# Designing a minibinder for a bacterial Activator of Hsp90 ATPase 1 family protein

This site asks one small protein to meet two kinds of chemistry. A helical stretch of the target presents leucines and aromatic rings, which suit a nonpolar partner. The neighboring strands and loops mix hydrophobic side chains with polar and charged ones, which need water or hydrogen-bonding partners. The target is a bacterial member of the Activator of Hsp90 ATPase 1 family, possibly a single domain of it, and the binder is a helical protein of 85 residues.

Target sequence: MKKSVITATLKTDIKKVWEVVTNNNEYEWRSDLSKIDVSADGNSFMEYTKDNFTTEFNITLKKPYERYEFDMTNKNMKGHWIGVFTPVNNGTKIEFTEEVSVNNPLMNLFAGLYIKKQQLVYIADLRKKLDEI

Starting binder: NNGLSDEDTEILIRVSLRLIKVLDRVLENGEELDFDEVLRVLEKEGGITFEQYEKLIKNLFKAEKYTSELKEKMFKVMDKMVGVR

The predicted pose of the binder on its target:
Amino acid sequence: MKKSVITATLKTDIKKVWEVVTNNNEYEWRSDLSKIDVSADGNSFMEYTKDNFTTEFNITLKKPYERYEFDMTNKNMKGHWIGVFTPVNNGTKIEFTEEVSVNNPLMNLFAGLYIKKQQLVYIADLRKKLDEI
Amino acid sequence: NNGLSDEDTEILIRVSLRLIKVLDRVLENGEELDFDEVLRVLEKEGGITFEQYEKLIKNLFKAEKYTSELKEKMFKVMDKMVGVR
């Protein structure tokens, strides 16, 4: 199991930050995805990469404006994601934690580095969506 | 370079160059990454086990100059096979 934590302080109000992060029906801001399919009950979603590789996400906790968690699975990996949101002066502090286990041992050796890179891409995409960069 | 003997560095470079070719084939042909093939590369090119390789390459994660291409290719493989958020 590889773990990576990223923190950022955003200049955007917490309600807007929460909406962008948790609205899986609006995903064009995500540079790594081609599609998100949301289940009818809204409790799960399927992300498609640009090469149409799929990962299933199952929401395990959604406490508005505070905490968002889901499990993620595909044929090559299992993981868990935790988003913590805190209002701060003129913005929002976020702390996103990702834990992943990759089946292939060579890929798993790089998994910690890869997760960190993916977190950096995600935060850059988020800041761009929020008009902060 | 960063704490590795010249012999260990040479082993790691040889192994890494061969693994890059494996990853290129995987990417080009849309294949799965076969770990048994990885083990054969480690033995043939380096005379090392995966455990020994793991120890060696952790030192190279600090020495980006020689592992940059391997890392970049592995990230591309993982984009196609892992796809984490």

All the structures here are predicted, and every verdict on binding is computed from their interfaces, not measured.

At the start, the binder's second, third and fourth helices cover the target's helical patch from P105 to Y114, while its C-terminal tail reaches across the target's strands. Every mutation is in the binder. Each mutant is compared with the parent sequence, meaning the best design so far, and replaces it only by outperforming it.

## 1. F50M

Q: What happens when F50M puts a methionine in the binder's third helix?

A: The mutant underperforms in silico and is set aside. Binder F50 rests against target P105, L106 and L109, whereas the methionine version cannot be placed reliably on the target. Both side chains are hydrophobic, so the ring's breadth and rigidity probably matter here.

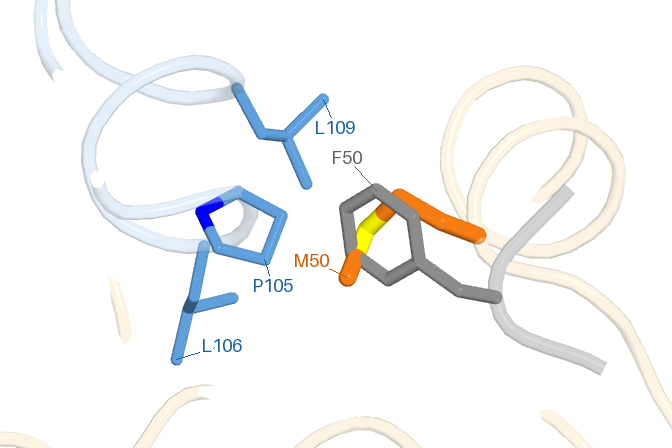
F50M beside target P105, L106 and L109, with the old side chain in gray, the new one in orange and target residues in blue. Each close-up shows one of several predicted models, with close polar atoms joined by dashes; the text follows the consensus of the predictions, so the two can differ.

## 2. F35L

Q: How does F35L, in the second helix, compare with the parent sequence?

A: It underperforms by a wide margin in silico, so F35 stays. The phenylalanine touches target P105 and L106, and with leucine the predicted binding arrangement becomes uncertain. A shorter, branched side chain may be unable to cover the proline and leucine as a flat ring does.

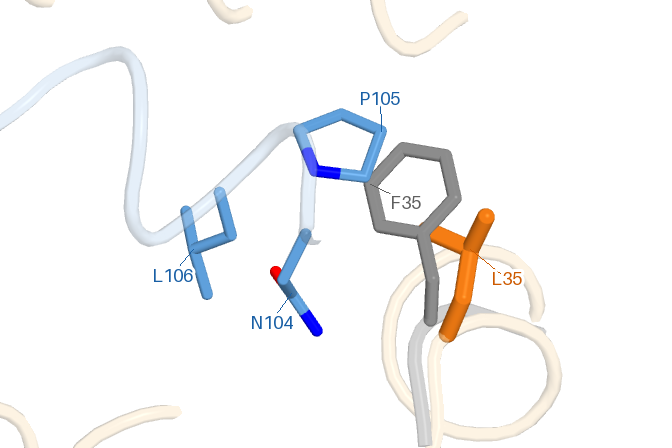
F35L with target N104, P105 and L106.

## 3. M81N

Q: M81N makes the end of the fourth helix more polar. What is the effect?

A: This mutant outperforms the starting design in silico and becomes the parent sequence. Binder N81 keeps the backbone hydrogen bond to target N76 but gives up the methionine's contact with target M107.

Elsewhere, the binder's first helix joins the interface, with L19 and V22 meeting target L106 and I20 meeting target F110. Binder E32 loses its salt bridge to target K75, binder L33 its backbone hydrogen bond to target N104, and binder F35 its contact with target L106. The gain may come from this resettling, since the asparagine itself adds no contact.

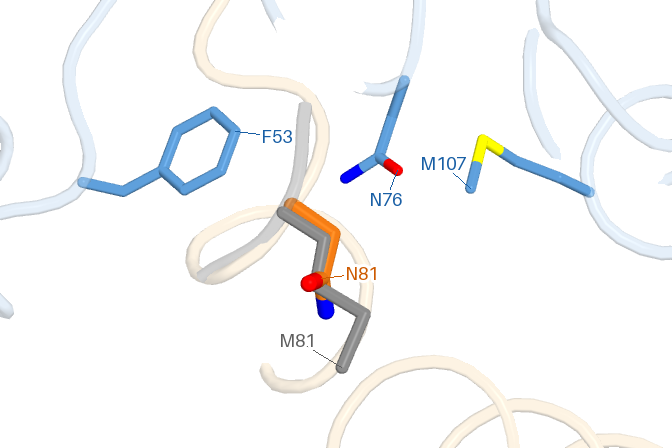
M81N with target F53, N76 and M107.

## 4. E54R

Q: E54R reverses a charge on the third helix. How does the mutant fare?

A: It performs on a par with the parent sequence in silico and is not adopted. Glutamate and arginine both lie against target L109. That contact probably uses the carbon stem they share, leaving the sign of the charge unimportant.

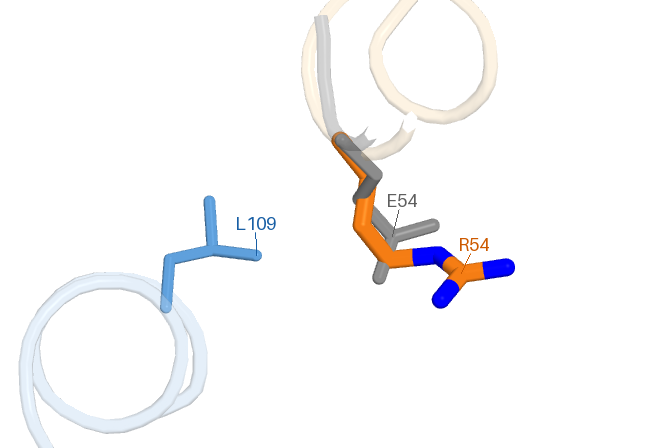
E54R next to target L109.

## 5. M74Y

Q: What follows from M74Y, which adds a ring to the fourth helix?

A: The mutant underperforms heavily in silico, and methionine is retained. Binder M74 nestles against target F110 and L113. Tyrosine still touches F110 and forms hydrogen bonds to the target backbone at M107, F110 and A111, but it no longer reaches L113.

Three neighbors on the binder also let go: I20 of target F110, V22 of target L106, and M78 of target A111. The stiff, polar-tipped ring seems to disturb hydrophobic packing that its hydrogen bonds cannot replace.

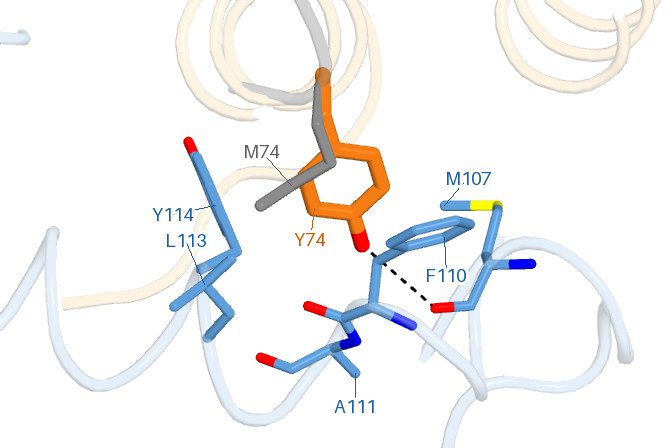
M74Y among target M107, F110, A111, L113 and Y114.

## 6. Y66L

Q: Y66L lies in the loop between the third and fourth helices. What does it do?

A: It outperforms the parent sequence in silico and is carried forward alongside M81N. Neither tyrosine nor leucine touches the target consistently at this stage, so the effect appears indirect.

Binder L23, F50 and I57 pick up contacts with target F110, L106 and L109, respectively. Binder V22, L33 and F61 lose theirs with target L106, P105 and F110, respectively. The smaller loop residue may let the helices settle differently over the patch.

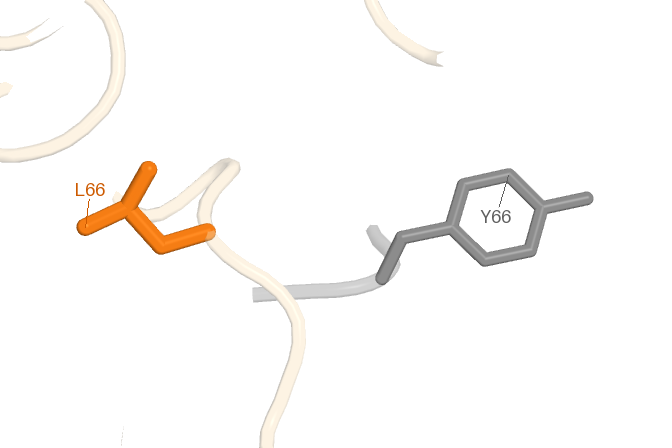
Y66L with the old binder laid onto the new pose, and no target residue near enough to draw.

## 7. N81E

Q: What is the result of placing a negative charge at the end of the fourth helix with N81E?

A: The mutant underperforms markedly in silico, and N81 remains. In the parent sequence, this asparagine lies against target N76 and hydrogen bonds to it. With glutamate, no dependable complex is predicted. The longer, charged side chain may fit poorly with its present neighbors, though there are no trustworthy contacts to show why.

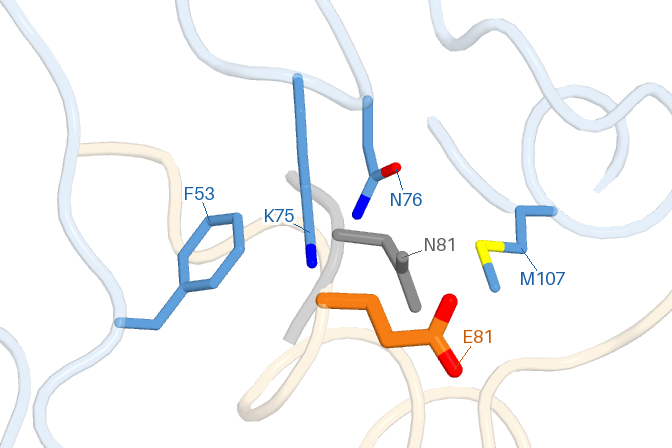
N81E with target F53, K75, N76 and M107.

## 8. L19A+L23Y+Y53M+D79F

Q: How does L19A+L23Y+Y53M+D79F fare, with mutations in the first, third and fourth helices?

A: In silico it underperforms by a large margin, and all four mutations are dropped. In the parent sequence, binder L19 touches target L106, while binder L23 spans target L106, M107 and F110. Binder Y53 covers target L109 and F110, and binder D79 sits against target Y114 and hydrogen bonds to it.

The mutant has no well-defined position on the target. Alanine shortens a hydrophobic contact, tyrosine adds bulk, methionine removes a ring and phenylalanine removes a hydrogen-bond acceptor. Any of these could contribute, and none can be singled out.

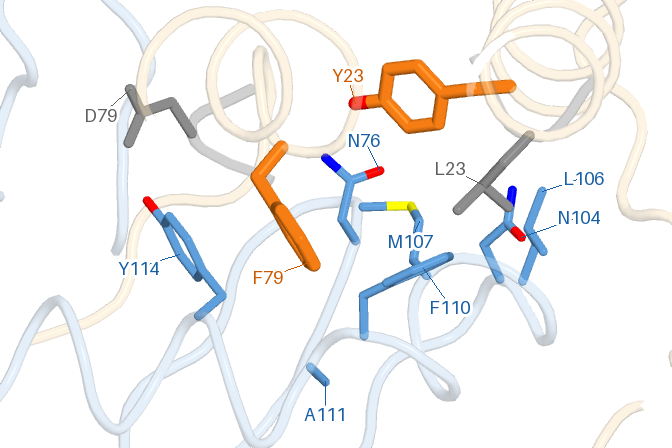
D79F and L23Y with target N76, N104, L106, M107, F110, A111 and Y114.

## 9. I20V+L33V+F75A+R85F

Q: I20V+L33V+F75A+R85F shrinks three side chains and makes the last residue aromatic. What happens?

A: This combination underperforms severely in silico and is discarded. Beforehand, binder I20 meets target F110, binder L33 meets target N104 and L106, and binder F75 meets target Y114 and K117.

Binder R85 forms a salt bridge with target E47 and lies against target F45, F70 and Y122, although the like-charged target R30 is close by. It also hydrogen bonds to target N24 and the backbone of target V21, and through its own backbone to target E98.

The mutant's placement is too uncertain to read. Phenylalanine cannot reproduce arginine's polar side-chain interactions, but the three smaller side chains could equally explain the loss.

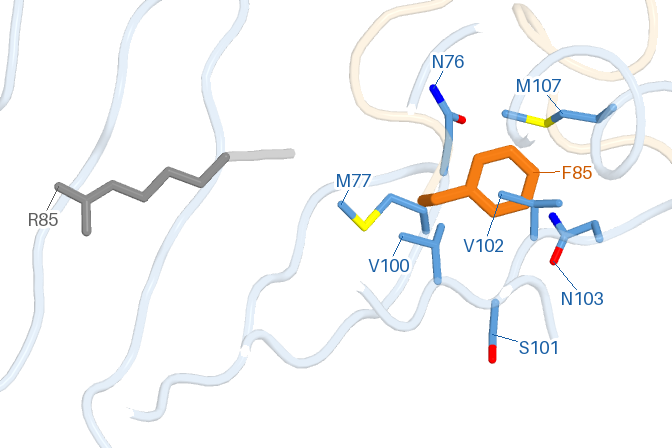
R85F, with the mutant laid onto the earlier design's pose, near target N76, M77, V100, S101, V102, N103 and M107.

## 10. Y53E+E54W+M78V+G83L

Q: What comes of Y53E+E54W+M78V+G83L, which alters the third helix, fourth helix and tail?

A: The mutant greatly underperforms the parent sequence in silico, so none of it is kept. Binder Y53 and E54 share target L109, with Y53 also reaching target F110. Binder M78 lies across target F110, A111 and Y114, while binder G83 only grazes target F53, T55, M72, N74 and M77.

No convincing complex emerges for the mutant. A charge beside the hydrophobic patch, a shorter residue at 78 and extra bulk at 54 or 83 are all possible causes that this mutant cannot separate.

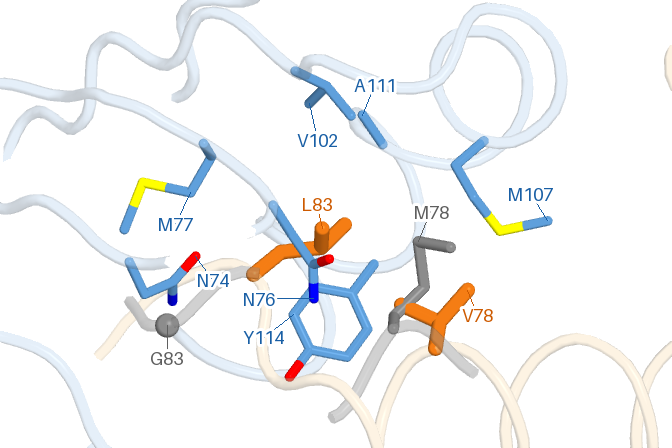
G83L and M78V with target N74, N76, M77, V102, M107, A111 and Y114.

## 11. G83P

Q: How does stiffening the tail with G83P affect the design?

A: It underperforms in silico, leaving glycine in place. Where glycine merely brushes the target's strands, proline presses against target T49 and F53. Binder N81, V82 and R85 also gain contacts with target M107, M77 and F57, respectively.

However, binder V82 leaves target Y114, and binder R85 loses its hydrogen bond to target N24. Proline restricts the backbone, and in this parent sequence the resulting shift may cost more than the new packing returns.

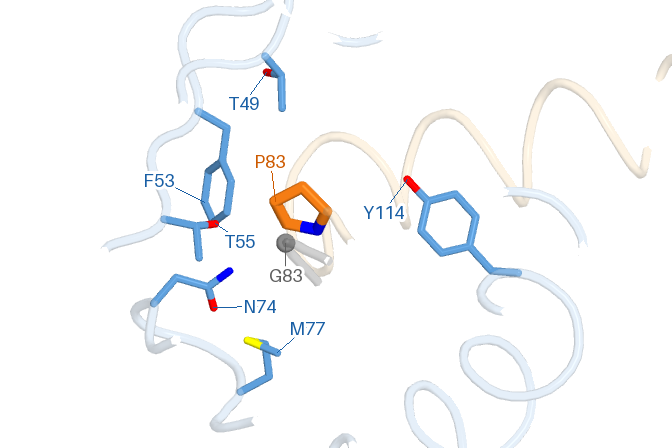
G83P with target T49, F53, T55, N74, M77 and Y114.

## 12. I57V

Q: I57V removes a single carbon from a side chain in the third helix. What is the outcome?

A: The mutant underperforms sharply in silico, and isoleucine stays. Both residues touch target L109. Binder M78 and N81 even gain contact with target M107, and binder K58 moves away from the like-charged target K2. These contacts do not explain the drop, though valine may fill the space less snugly.

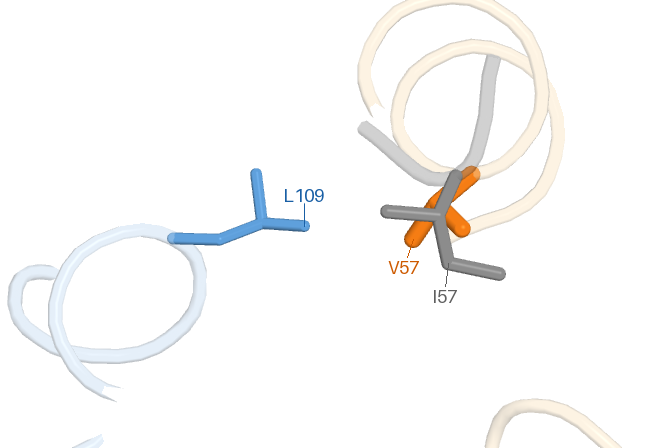
I57V beside target L109, with the old binder laid onto the new pose.

## 13. L19W

Q: What happens when L19W brings tryptophan into the first helix?

A: It underperforms badly in silico and is rejected. Binder L19 fits against target L106, but with tryptophan the prediction settles on no clear binding mode. The large ring may crowd the interface. Alanine here also belonged to an underperforming mutant, which is consistent with a preference for medium size without establishing it.

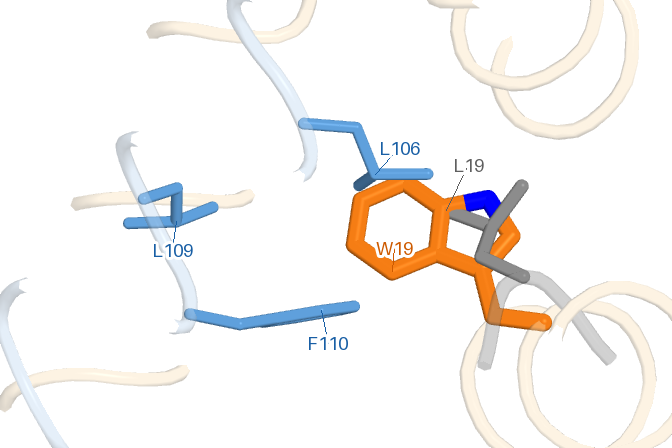
L19W, with the mutant laid onto the earlier design's pose, near target L106, L109 and F110.

## 14. L23M

Q: How does L23M, an exchange of similarly sized residues in the first helix, turn out?

A: The mutant underperforms by a long way in silico, so leucine is kept. Binder L23 touches target L106, M107 and F110, whereas methionine makes no lasting contact. Binder L19 and I20 lose target L106 and F110, and binder L33 stops packing against target N104.

Interactions from the starting design return: binder E32 with target K75, the backbone of binder L33 with target N104, and binder F35 with target L106. Leucine's compact, branched shape may help hold the first helix against the patch.

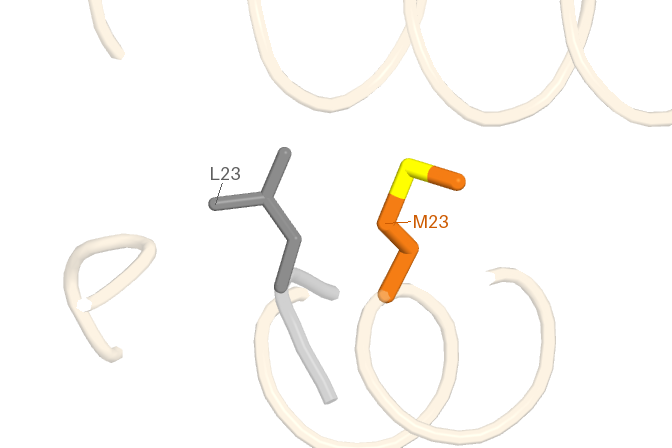
L23M with the old binder laid onto the new pose, and no target residue within drawing range.

## 15. V26A+F61I+N81E+G83P

Q: V26A+F61I+N81E+G83P changes the first, third and fourth helices and the tail. How does it compare?

A: It outperforms the parent sequence in silico, and all four mutations are carried forward. Binder position 26 has no regular target contact before or after, and I61 keeps the phenylalanine's contact with target L113. Binder E81 hydrogen bonds to target N76, now through its backbone too, and lies against target M107. Binder P83 meets target T49 and F53.

Binder Y53 gains target L106, and binder I57 and L66 gain target F110. Meanwhile, binder I20 and L23 leave target F110, and binder L33 leaves target N104.

N81E and G83P each underperformed alone in this same parent sequence. They may complement each other, or V26A and F61I may reseat the binder so that they fit. The credit belongs to the combination.

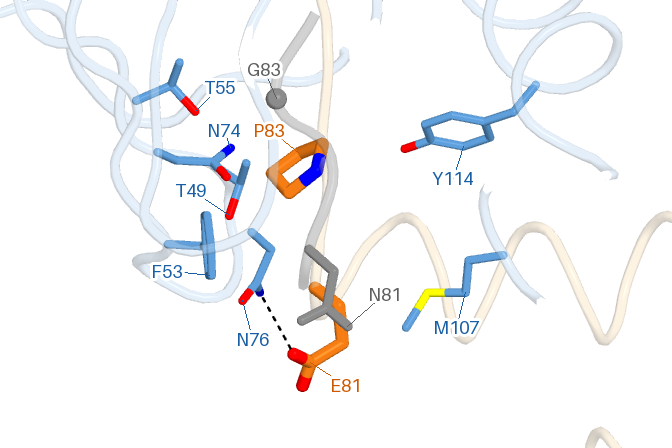
N81E and G83P with target T49, F53, T55, N74, N76, M107 and Y114.

## 16. D8E

Q: What does D8E do near the start of the first helix?

A: The mutant roughly matches the parent sequence in silico and is not taken up. Neither residue stays in touch with the target, and the charge is conserved, so the interface has little reason to respond.

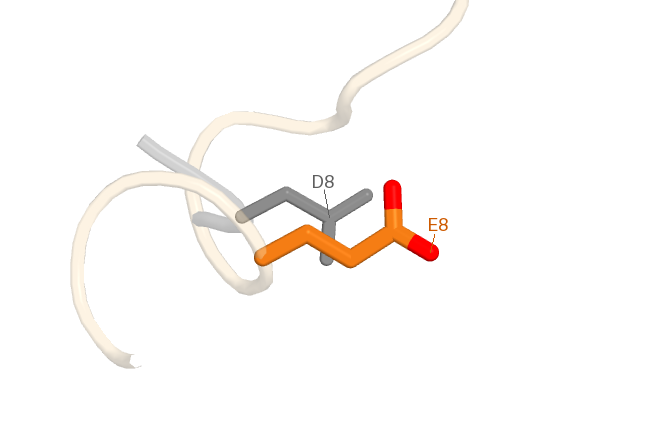
D8E, with no target residue close enough to be shown.

## 17. V82F

Q: V82F enlarges a hydrophobic residue in the tail. How does it perform?

A: It underperforms in silico, and valine remains. Binder V82 tucks against target N76, V102 and M107. Phenylalanine keeps V102 but trades the other two for target M77 and V100. Binder I57 gains target L109, while binder Y53 loses target L106. The ring appears to need a different niche, which may unsettle the surrounding fit.

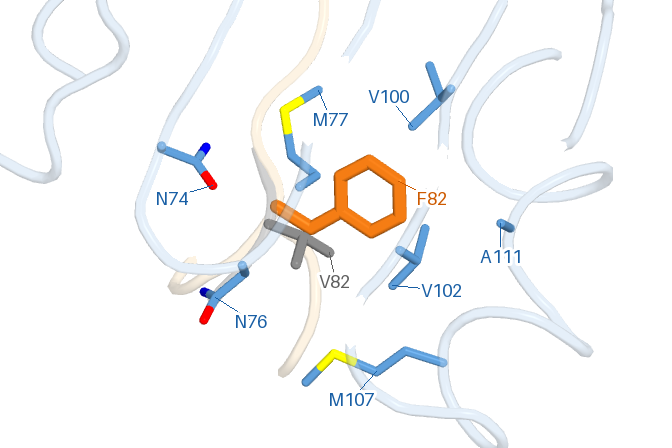
V82F with target N74, N76, M77, V100, V102, M107 and A111.

## 18. L60A

Q: What is the effect of trimming a third-helix leucine with L60A?

A: The mutant holds about level in silico, and the parent sequence stands. Neither leucine nor alanine has a persistent target contact, which probably explains why the smaller side chain is tolerated.

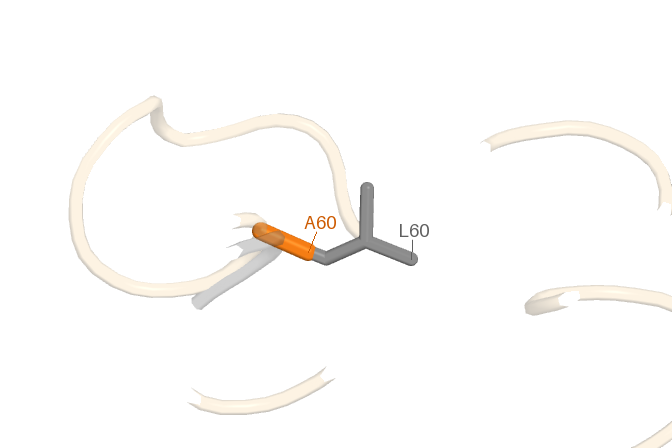
L60A, with no target residue near enough to appear.

## The resulting design

The best design is mutant 15, which differs from the start by V26A+F61I+Y66L+M81E+G83P. It far outperforms the starting design in silico, and its interface is predicted with confidence.

Final binder: NNGLSDEDTEILIRVSLRLIKVLDRALENGEELDFDEVLRVLEKEGGITFEQYEKLIKNLIKAEKLTSELKEKMFKVMDKEVPVR

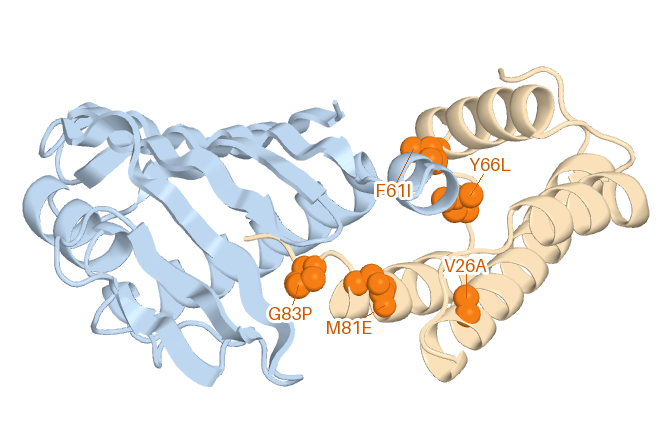
The whole final complex, with the target in pale blue, the binder in pale orange and side chains that differ from the start as orange spheres.

## What this target wants from a binder

The predictions favor a closely fitted hydrophobic surface over the target's helical patch. Binder L19, L23, F35, F50 and Y53 surround target P105, L106, M107 and L109. Binder I57, L66, M74 and M78 gather around target F110, and binder I61 and F75 cover target L113. Single mutations support rings at 35 and 50, leucines at 19 and 23, isoleucine at 57 and flexible methionine at 74.

Around that core, the final model uses polar partners. Binder D79 pairs with target Y114 and K117, binder E81 with target N76, and binder R85 with target E47. The backbone of binder V84 hydrogen bonds to target Q118, and small nonpolar residues at binder positions 82 to 84 lie along the strands. The individual worth of D79, V84 and R85 remains untested, and E81 and P83 are favored only within their combination.

The predictions argue against extra bulk at binder positions 19, 74 and 82, and against assuming that similar hydrophobic residues are interchangeable at 23, 35, 50 or 57. They tolerate the mutations tried at 8, 54 and 60. Above all, they favor side chains that preserve the fit of their neighbors over those that simply add a contact.